The binder covers a surface of the archaeal nascent polypeptide-associated complex protein that has two parts: a helix near the N-terminus, bearing leucine, methionine and basic side chains, and a neighbouring group of strands with their connecting loops.

Target sequence: MIPGMGRGLNPRQLKMLMKRLGIEVEELEGVKRVIIVKEDCELYVEDPSVTIMRTPEGETIQVAGKLKEMPLGSREDAEKEGKREGGVEVPEEDIQLVMDQTGVSRERAIEALKATSGSPAEAILKIMEEG

Starting nanobody (VHH) sequence: ELQLVESGGGLVQAGGSLTVSCAASGRPLSTYNVGWSRQAPGKERELVAVILPSGRIRYADTVKGRFTISRDNAKNTLYLQMNSLKPEDTAMYYCAAFTVTPKDTSYWGQGTQVTVSG

Here is the predicted structure of the unmutated complex.
């Protein structure tokens, strides 16, 4: 008997028995973070261990790691910082075109242009669809 | 430290019913995969029933329709109701609580003997 295993099975043997019950176990490699977005906050697990247990009826995901509660928008703030440095070129003439055609603020026009990879036509369409 | 103690085993005649229990202490069972295994003399260990963290339940084909696993979170106790017992169900029954991540942890009890006479 291995210490900590008691009268049971080692992890490999246990996973084999689970497979006989139709439970497939998959460990996900290279997961940087798991984010759970609730209506009132965001929960972060950095550098987690993530395992998926699959059955014919569905999947169960186990996440192990340190849970940290963050305010709404924390994920979006980090994404905006990354995009700003490697972002789409946004010429002043395109910004003005979007503003002229839609009546939106300069910031909204820039946001729409970046969301549409610098295409003024797509940005104008996106704004009009929202409105 | 999670500790598991099985009870409720005994001698029962074929066609009868028996419930075995597993009392847990030290940690809540609700965060583990929990289940029952059994081993008869000269036979390989068999996992007969598991409750996943989602609440999803799986049974071995050999016990499907006859055995029911359940958990009482308030009592931190796992149960196995065994109906329509057969002599081939004779085994030592072990309660288990475990994870399947790279830091796998499993806890097993001492077992409780179930003997089904023909």
């Amino acid at each position: 008997m291995i210490p900590g295993m008691g009268r049971g099975l080692n992890p490999r043997q246990l996973k084999m028995l689970m497979k006989r019950l139709g439970i497939e176990v998959e460990e996900l490699e290279g997961v940087k973070r798991v984010i759970i977005v609730k209506e009132d906050c965001e929960l972060y697990v950095e550098d987690p261990s993530v395992t998926i247990m699959r059955t014919p009826e569905g999947e169960t995901i186990q996440v192990a790691g340190k849970l940290k509660e963050m305010p709404l928008g924390s994920r979006e703030d980090a994404e905006k910082e990354g995009k700003r440095e490697g972002g789409v070129e946004v010429p002043e003439e395109d910004i003005q075109l979007v503003m002229d055609q839609t009546g939106v603020s300069r910031e909204r026009a820039i946001e729409a242009l970046k969301a549409t990879s610098g295409s003024p036509a797509e940005a104008i369409l996106k704004i009009m669809e929202e409105g | 430290e999670l500790q598991l103690v099985e009870s409720g085993g005994g001698l029962v005649q074929a066609g009868g019913s028996l419930t075995v229990s597993c009392a847990a202490s030290g940690r809540p069972l609700s965060t583990y995969n929990v289940g029952w295994s059994r081993q008869a003399p000269g036979k390989e260990r068999e996992l007969v029933a598991v409750i996943l963290p989602s609440g999803r339940i799986r049974y071995a084909d050999t016990v499907k329709g006859r055995f029911t696993i359940s958990r009482d979170n308030a009592k931190n106790t796992l149960y196995l109701q065994m109906n329509s017992l057969k002599p081939e169900d004779t085994a030592m029954y072990y309660c288990a609580a475990f994870t399947v991540t790279p830091k796998d942890t499993s806890y097993w009890g001492q077992g409780t003997q179930v003997t089904v006479s023909g």

Every structure and outcome described here is computed, and none is measured. Residues are numbered sequentially along each chain, not by an antibody scheme. Each trial alters the parent, meaning the best design so far, and is judged against it.

The first trial is L52Q, in CDR2, and its predicted binding outlook is neutral. Leucine only grazes target I23, M53, T55 and T60, whereas glutamine hydrogen-bonds to T60. Binder P102 gains contact with target S49, but binder R56 stops packing against target T55 and E57. These changes may offset one another, and the parent stays.

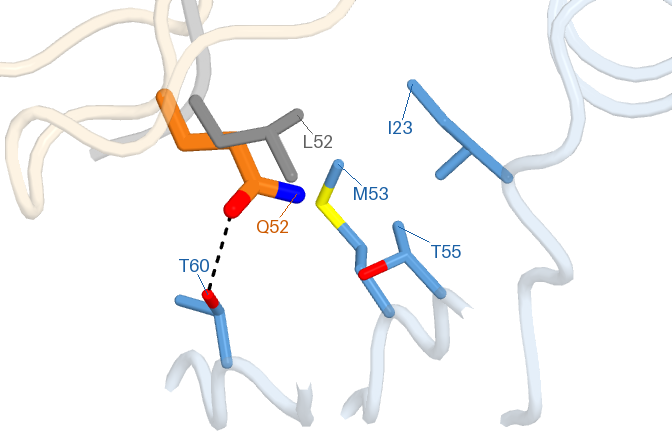
L52Q beside target I23, M53, T55 and T60, with the old side chain gray, the new one orange and target residues blue. The close-ups each come from a single predicted structure, whose polar contacts are dashed; a bond that most other predictions lack is treated as absent in the text.

The V50Y/R56Y variant, also in CDR2, is predicted to be less able to bind. In the parent, binder V50 rests against target L21 and I23, while binder R56 lies along target T55 and E57 and bonds to the E57 backbone. The variant cannot be placed reliably on the target. Two bulky rings may be hard to accommodate, but neither can be blamed alone, and both are dropped.

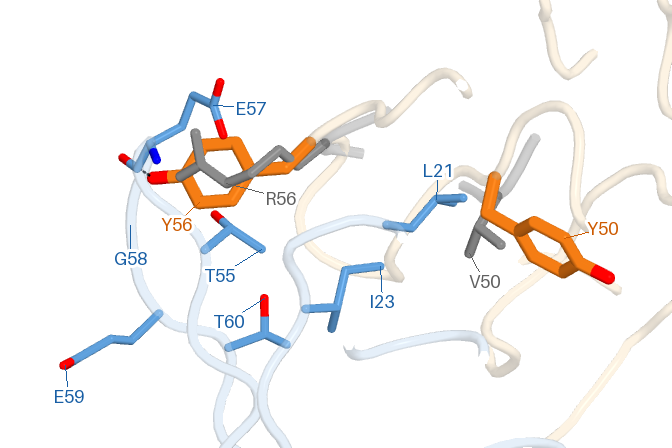
V50Y/R56Y with target L21, I23, T55 and E57 to T60.

If T101Q is made in CDR3, binding is expected to be comparable. Threonine has only glancing contact with target E27 and T51, and the longer glutamine reaches target S49 to pack and hydrogen-bond there. The new bond may merely replace one to water, and the swap is not kept.

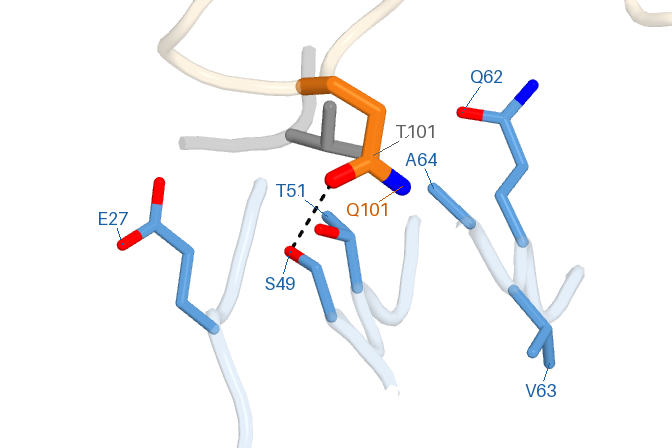
T101Q with target E27, S49, T51 and Q62 to A64.

For P53A, in CDR2, the predicted outlook is positive. Proline leans on target M53, whereas alanine just brushes target Q62. Elsewhere, binder T101 meets target S49 and binder S106 bonds to the backbone of target L9, although binder V100 loses target M18. Because local contact shrinks, the benefit may come from letting the binder settle differently without the rigid ring. This variant becomes the parent.

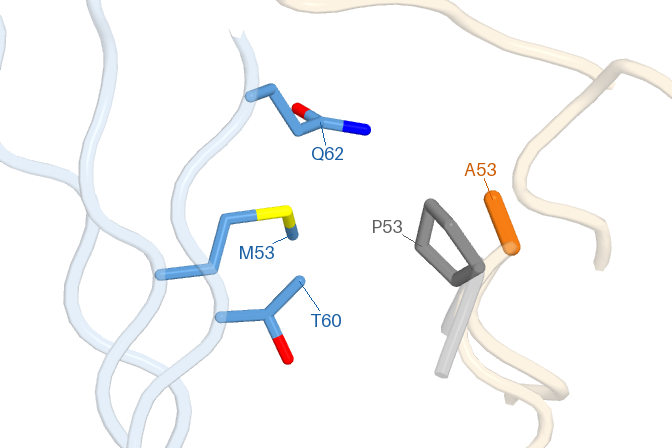
P53A with target M53, T60 and Q62.

The CDR2 swap S54H is predicted to leave the binder about as able to bind. Serine sits against target T60, and histidine keeps that contact while adding a hydrogen bond. The site apparently accepts a polar ring without rewarding it, so serine stays.

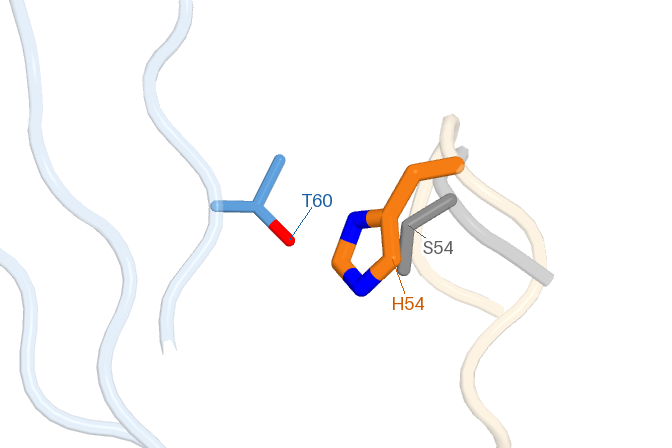
S54H beside target T60.

With D104I in CDR3, binding is expected to be better. Aspartate touches target P11 and forms a salt bridge with target K15, but lies near the like charge of target E27. Isoleucine packs against all three. Binder V100 also gains a backbone hydrogen bond to target T51, while binder R45 and T101 lose contacts. Relief of repulsion, together with nonpolar packing, plausibly outweighs the lost salt bridge, and the swap is carried forward.

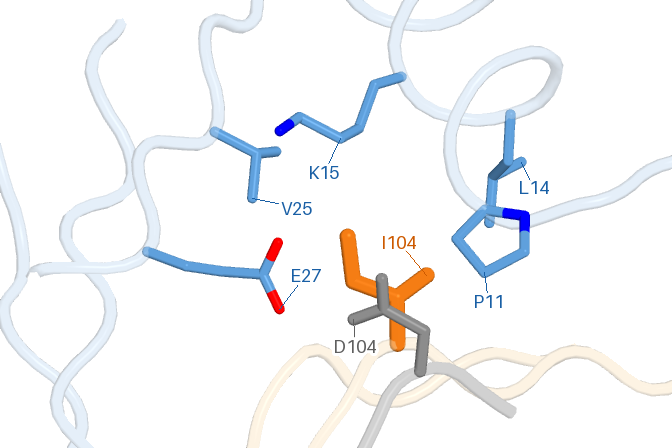
D104I with target P11, L14, K15, V25 and E27.

The computed outlook for R56I/V100G, spanning CDR2 and CDR3, is positive. Isoleucine gives up arginine's bond to the target E57 backbone and lies against target E57 and G58. Glycine sheds valine's packing on target V25, T51, M53 and Q62, but its backbone now bonds to Q62 as well as T51. Binder N33 and S54 gain hydrogen bonds to target Q62 and T60, respectively. Removing the side chain may let CDR3 approach the strands, although the two contributions cannot be separated. Both swaps enter the parent.

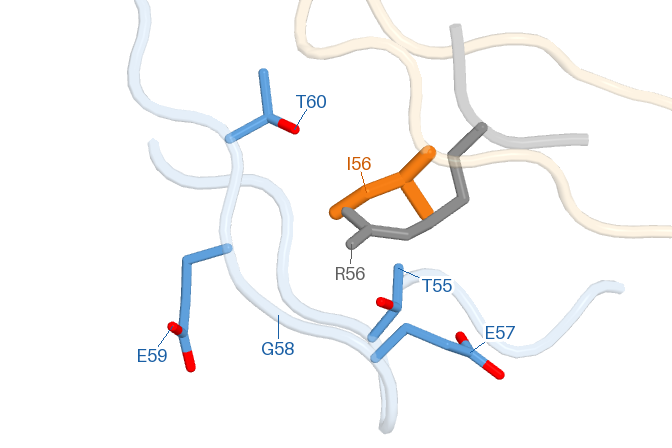
R56I with target T55 and E57 to T60.

The L52Y variant is predicted to be far less able to bind. In this parent, the CDR2 leucine packs against target M53 and T60, and tyrosine extends to target I23 and T55 as well. However, binder N33 loses target M53 and Q62, and binder V50 loses target I23. The ring seems to gain contacts by displacing its neighbours, and leucine is retained.

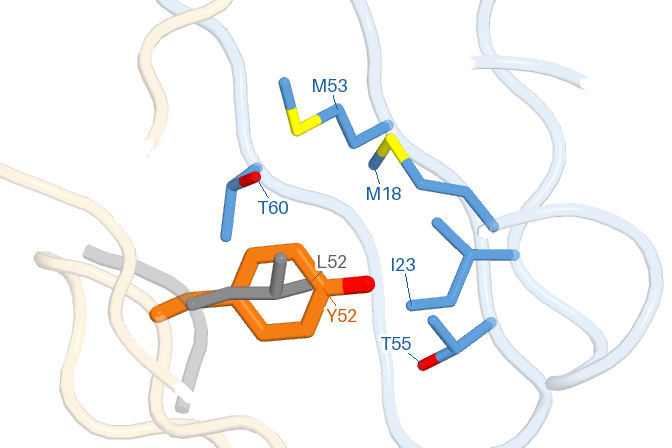
L52Y with target M18, I23, M53, T55 and T60.

If S54N/S106L is made, in CDR2 and CDR3, binding is expected to be much poorer. Asparagine keeps serine's bond to target T60 and adds one to the target E59 backbone, but no longer packs against T60. Leucine replaces a hydrogen bond to the target L9 backbone with nonpolar contact. Binder N33, L52 and I104 also lose target Q62, M53 and E27, respectively. Either swap could be responsible, and neither is kept.

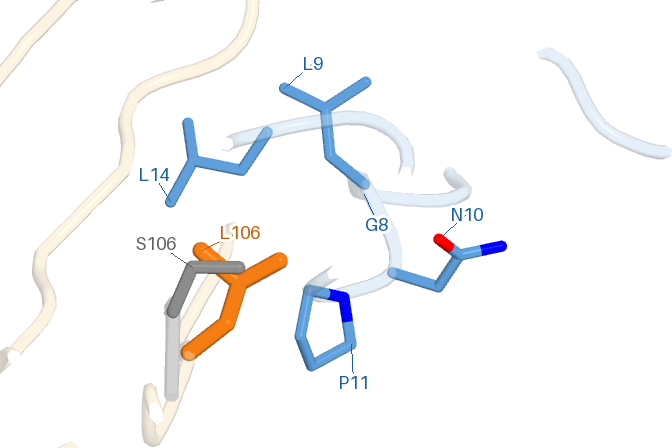
S106L with target G8 to P11 and L14.

For the CDR2 pair I56R/R58N, the predicted outlook is strongly negative. Arginine at binder position 56 regains target T55 and the bond to the target E57 backbone. Asparagine at 58 still touches target L21 and I23, but loses the E57 salt bridge, the bond to the L21 backbone and packing on target T55 and P56. Losing binder R58's reach and charge is the likelier cause, though no variant isolates it. The parent stands.

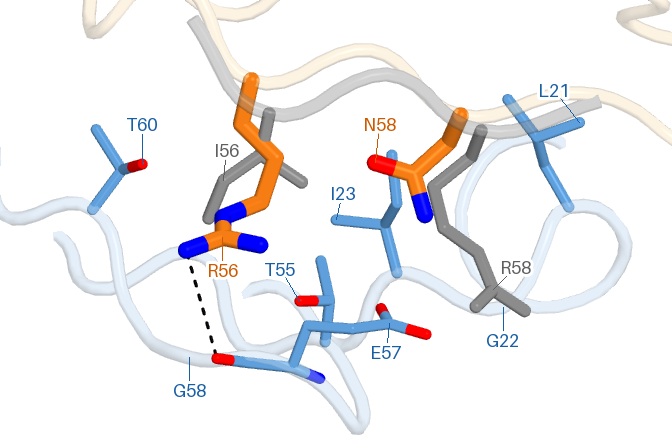
I56R/R58N with target L21 to I23, T55, E57, G58 and T60.

The CDR1 swap N33T is predicted to leave the binder less able to bind. Both residues touch target M53, but threonine lacks asparagine's hydrogen bond to target Q62, perhaps because its hydroxyl falls short. Binder S106 also loses its bond to target L9, and binder W108 its contact with target G8. New contacts from binder I104 and S106 apparently do not compensate, so asparagine stays.

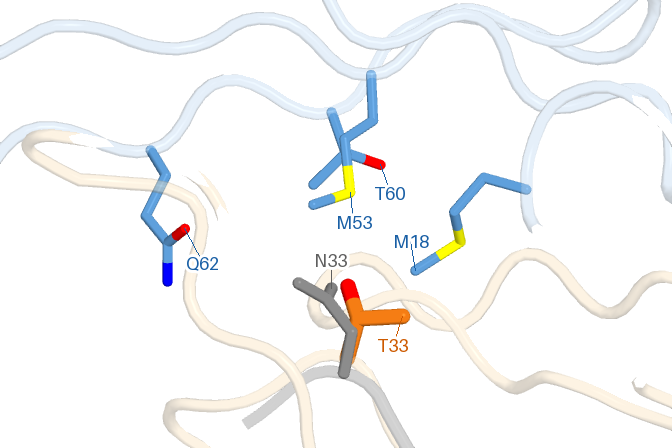
N33T with target M18, M53, T60 and Q62.

With L52T in CDR2, binding is expected to be poorer. Threonine packs against and bonds to target T60 but gives up leucine's contact with target M53. Glutamine's similar bond is neutral in the starting design, where leucine is scarcely engaged, so the cost here may reflect the packing that leucine has since acquired. The swap is set aside.

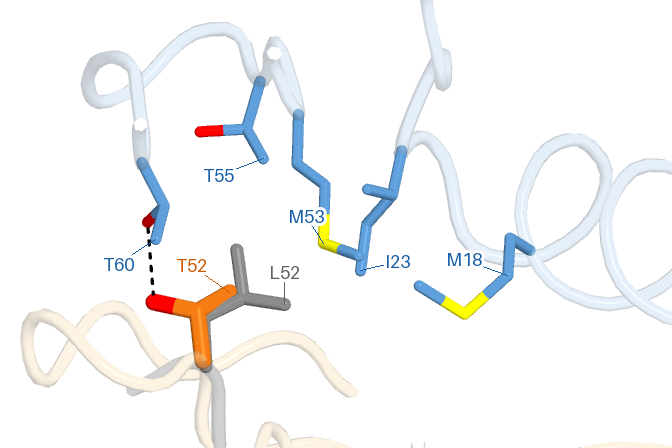
L52T with target M18, I23, M53, T55 and T60.

The modelled outlook for V50L/T101W, in CDR2 and CDR3, is negative. Leucine keeps target L21 but trades target I23 for M18. Tryptophan leaves threonine's site on target S49, V50, Q62 and V63 for target L14, K15, M18, V25, E27 and T51. Binder P102 and S106 lose their hydrogen bonds to target S49 and L9, respectively. The broad new contact may come at the price of unseating CDR3, although the leucine could also contribute. Neither swap is retained.

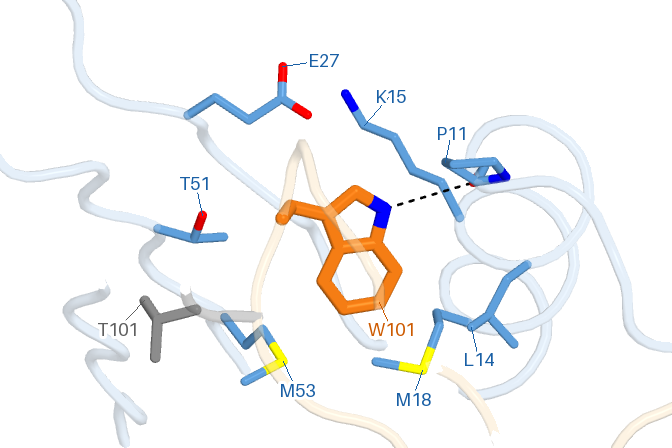
T101W, with the old binder laid onto the new pose, near target L14, K15, M18, E27 and T51.

The P102I variant, in CDR3, is predicted to bind less well. Proline's backbone hydrogen-bonds to target S49, whereas isoleucine instead contacts target E27, and binder T101 comes away from target S49, V50 and Q62. Proline probably holds the loop in a shape that suits the strands, and it stays.

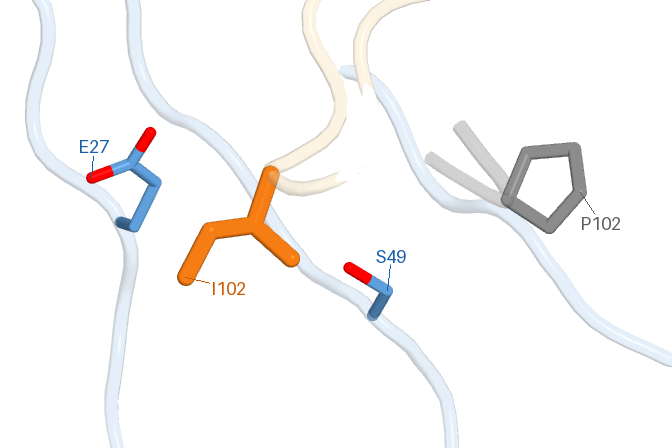
P102I, with the old binder laid onto the new pose, near target E27 and S49.

If S54R is made in CDR2, binding is expected to be poorer. Arginine bonds to the target E59 backbone but abandons serine's bond and packing with target T60. Binder N33 also loses target M53 and Q62, and binder I56 loses target E57. Since histidine is tolerated in an earlier parent, leaving T60 may matter more than size alone. The parent is unchanged.

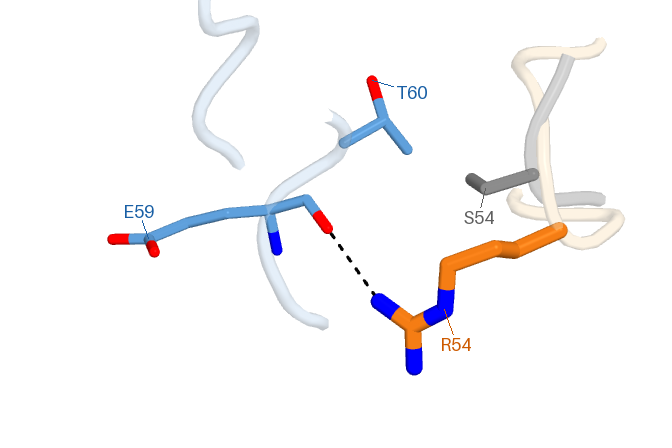
S54R with target E59 and T60.

The best design overall carries P53A/R56I/V100G/D104I. It is predicted to bind far better than the start, and its interface is modelled with confidence.

Final sequence: ELQLVESGGGLVQAGGSLTVSCAASGRPLSTYNVGWSRQAPGKERELVAVILASGIIRYADTVKGRFTISRDNAKNTLYLQMNSLKPEDTAMYYCAAFTGTPKITSYWGQGTQVTVSG

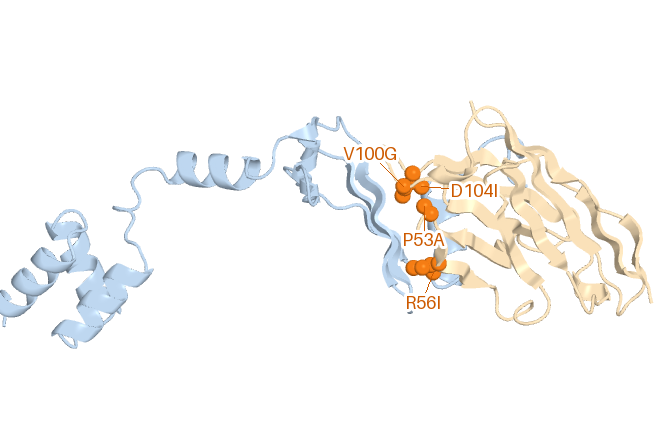
The final complex, with the target pale blue, the binder pale orange and side chains that differ from the start as orange spheres.

Against this target, the predictions favor nonpolar side chains along the helix, supplied by binder L47, V50, F98 and I104, with isoleucine preferred to aspartate near target E27. Along the strands, they favor a close-fitting CDR3, in which binder G100 and P102 make backbone hydrogen bonds and T101 packs between them. Compact polar residues suit binder positions 33, 54 and 106, which bond to target Q62, T60 and the L9 backbone, respectively. In CDR2, the favored arrangement has leucine at 52 against target M53, alanine at 53, isoleucine at 56 and a long, positive arginine at 58 spanning target L21 and E57.

The predictions disfavor tyrosine or threonine at binder position 52, arginine at 54, threonine at 33 and isoleucine at 102. Paired swaps also caution against enlarging binder V50, placing aromatics at 56 or 101, and replacing R58 or S106. Added contact at one position tends not to help when it costs the surrounding residues their hold on the target.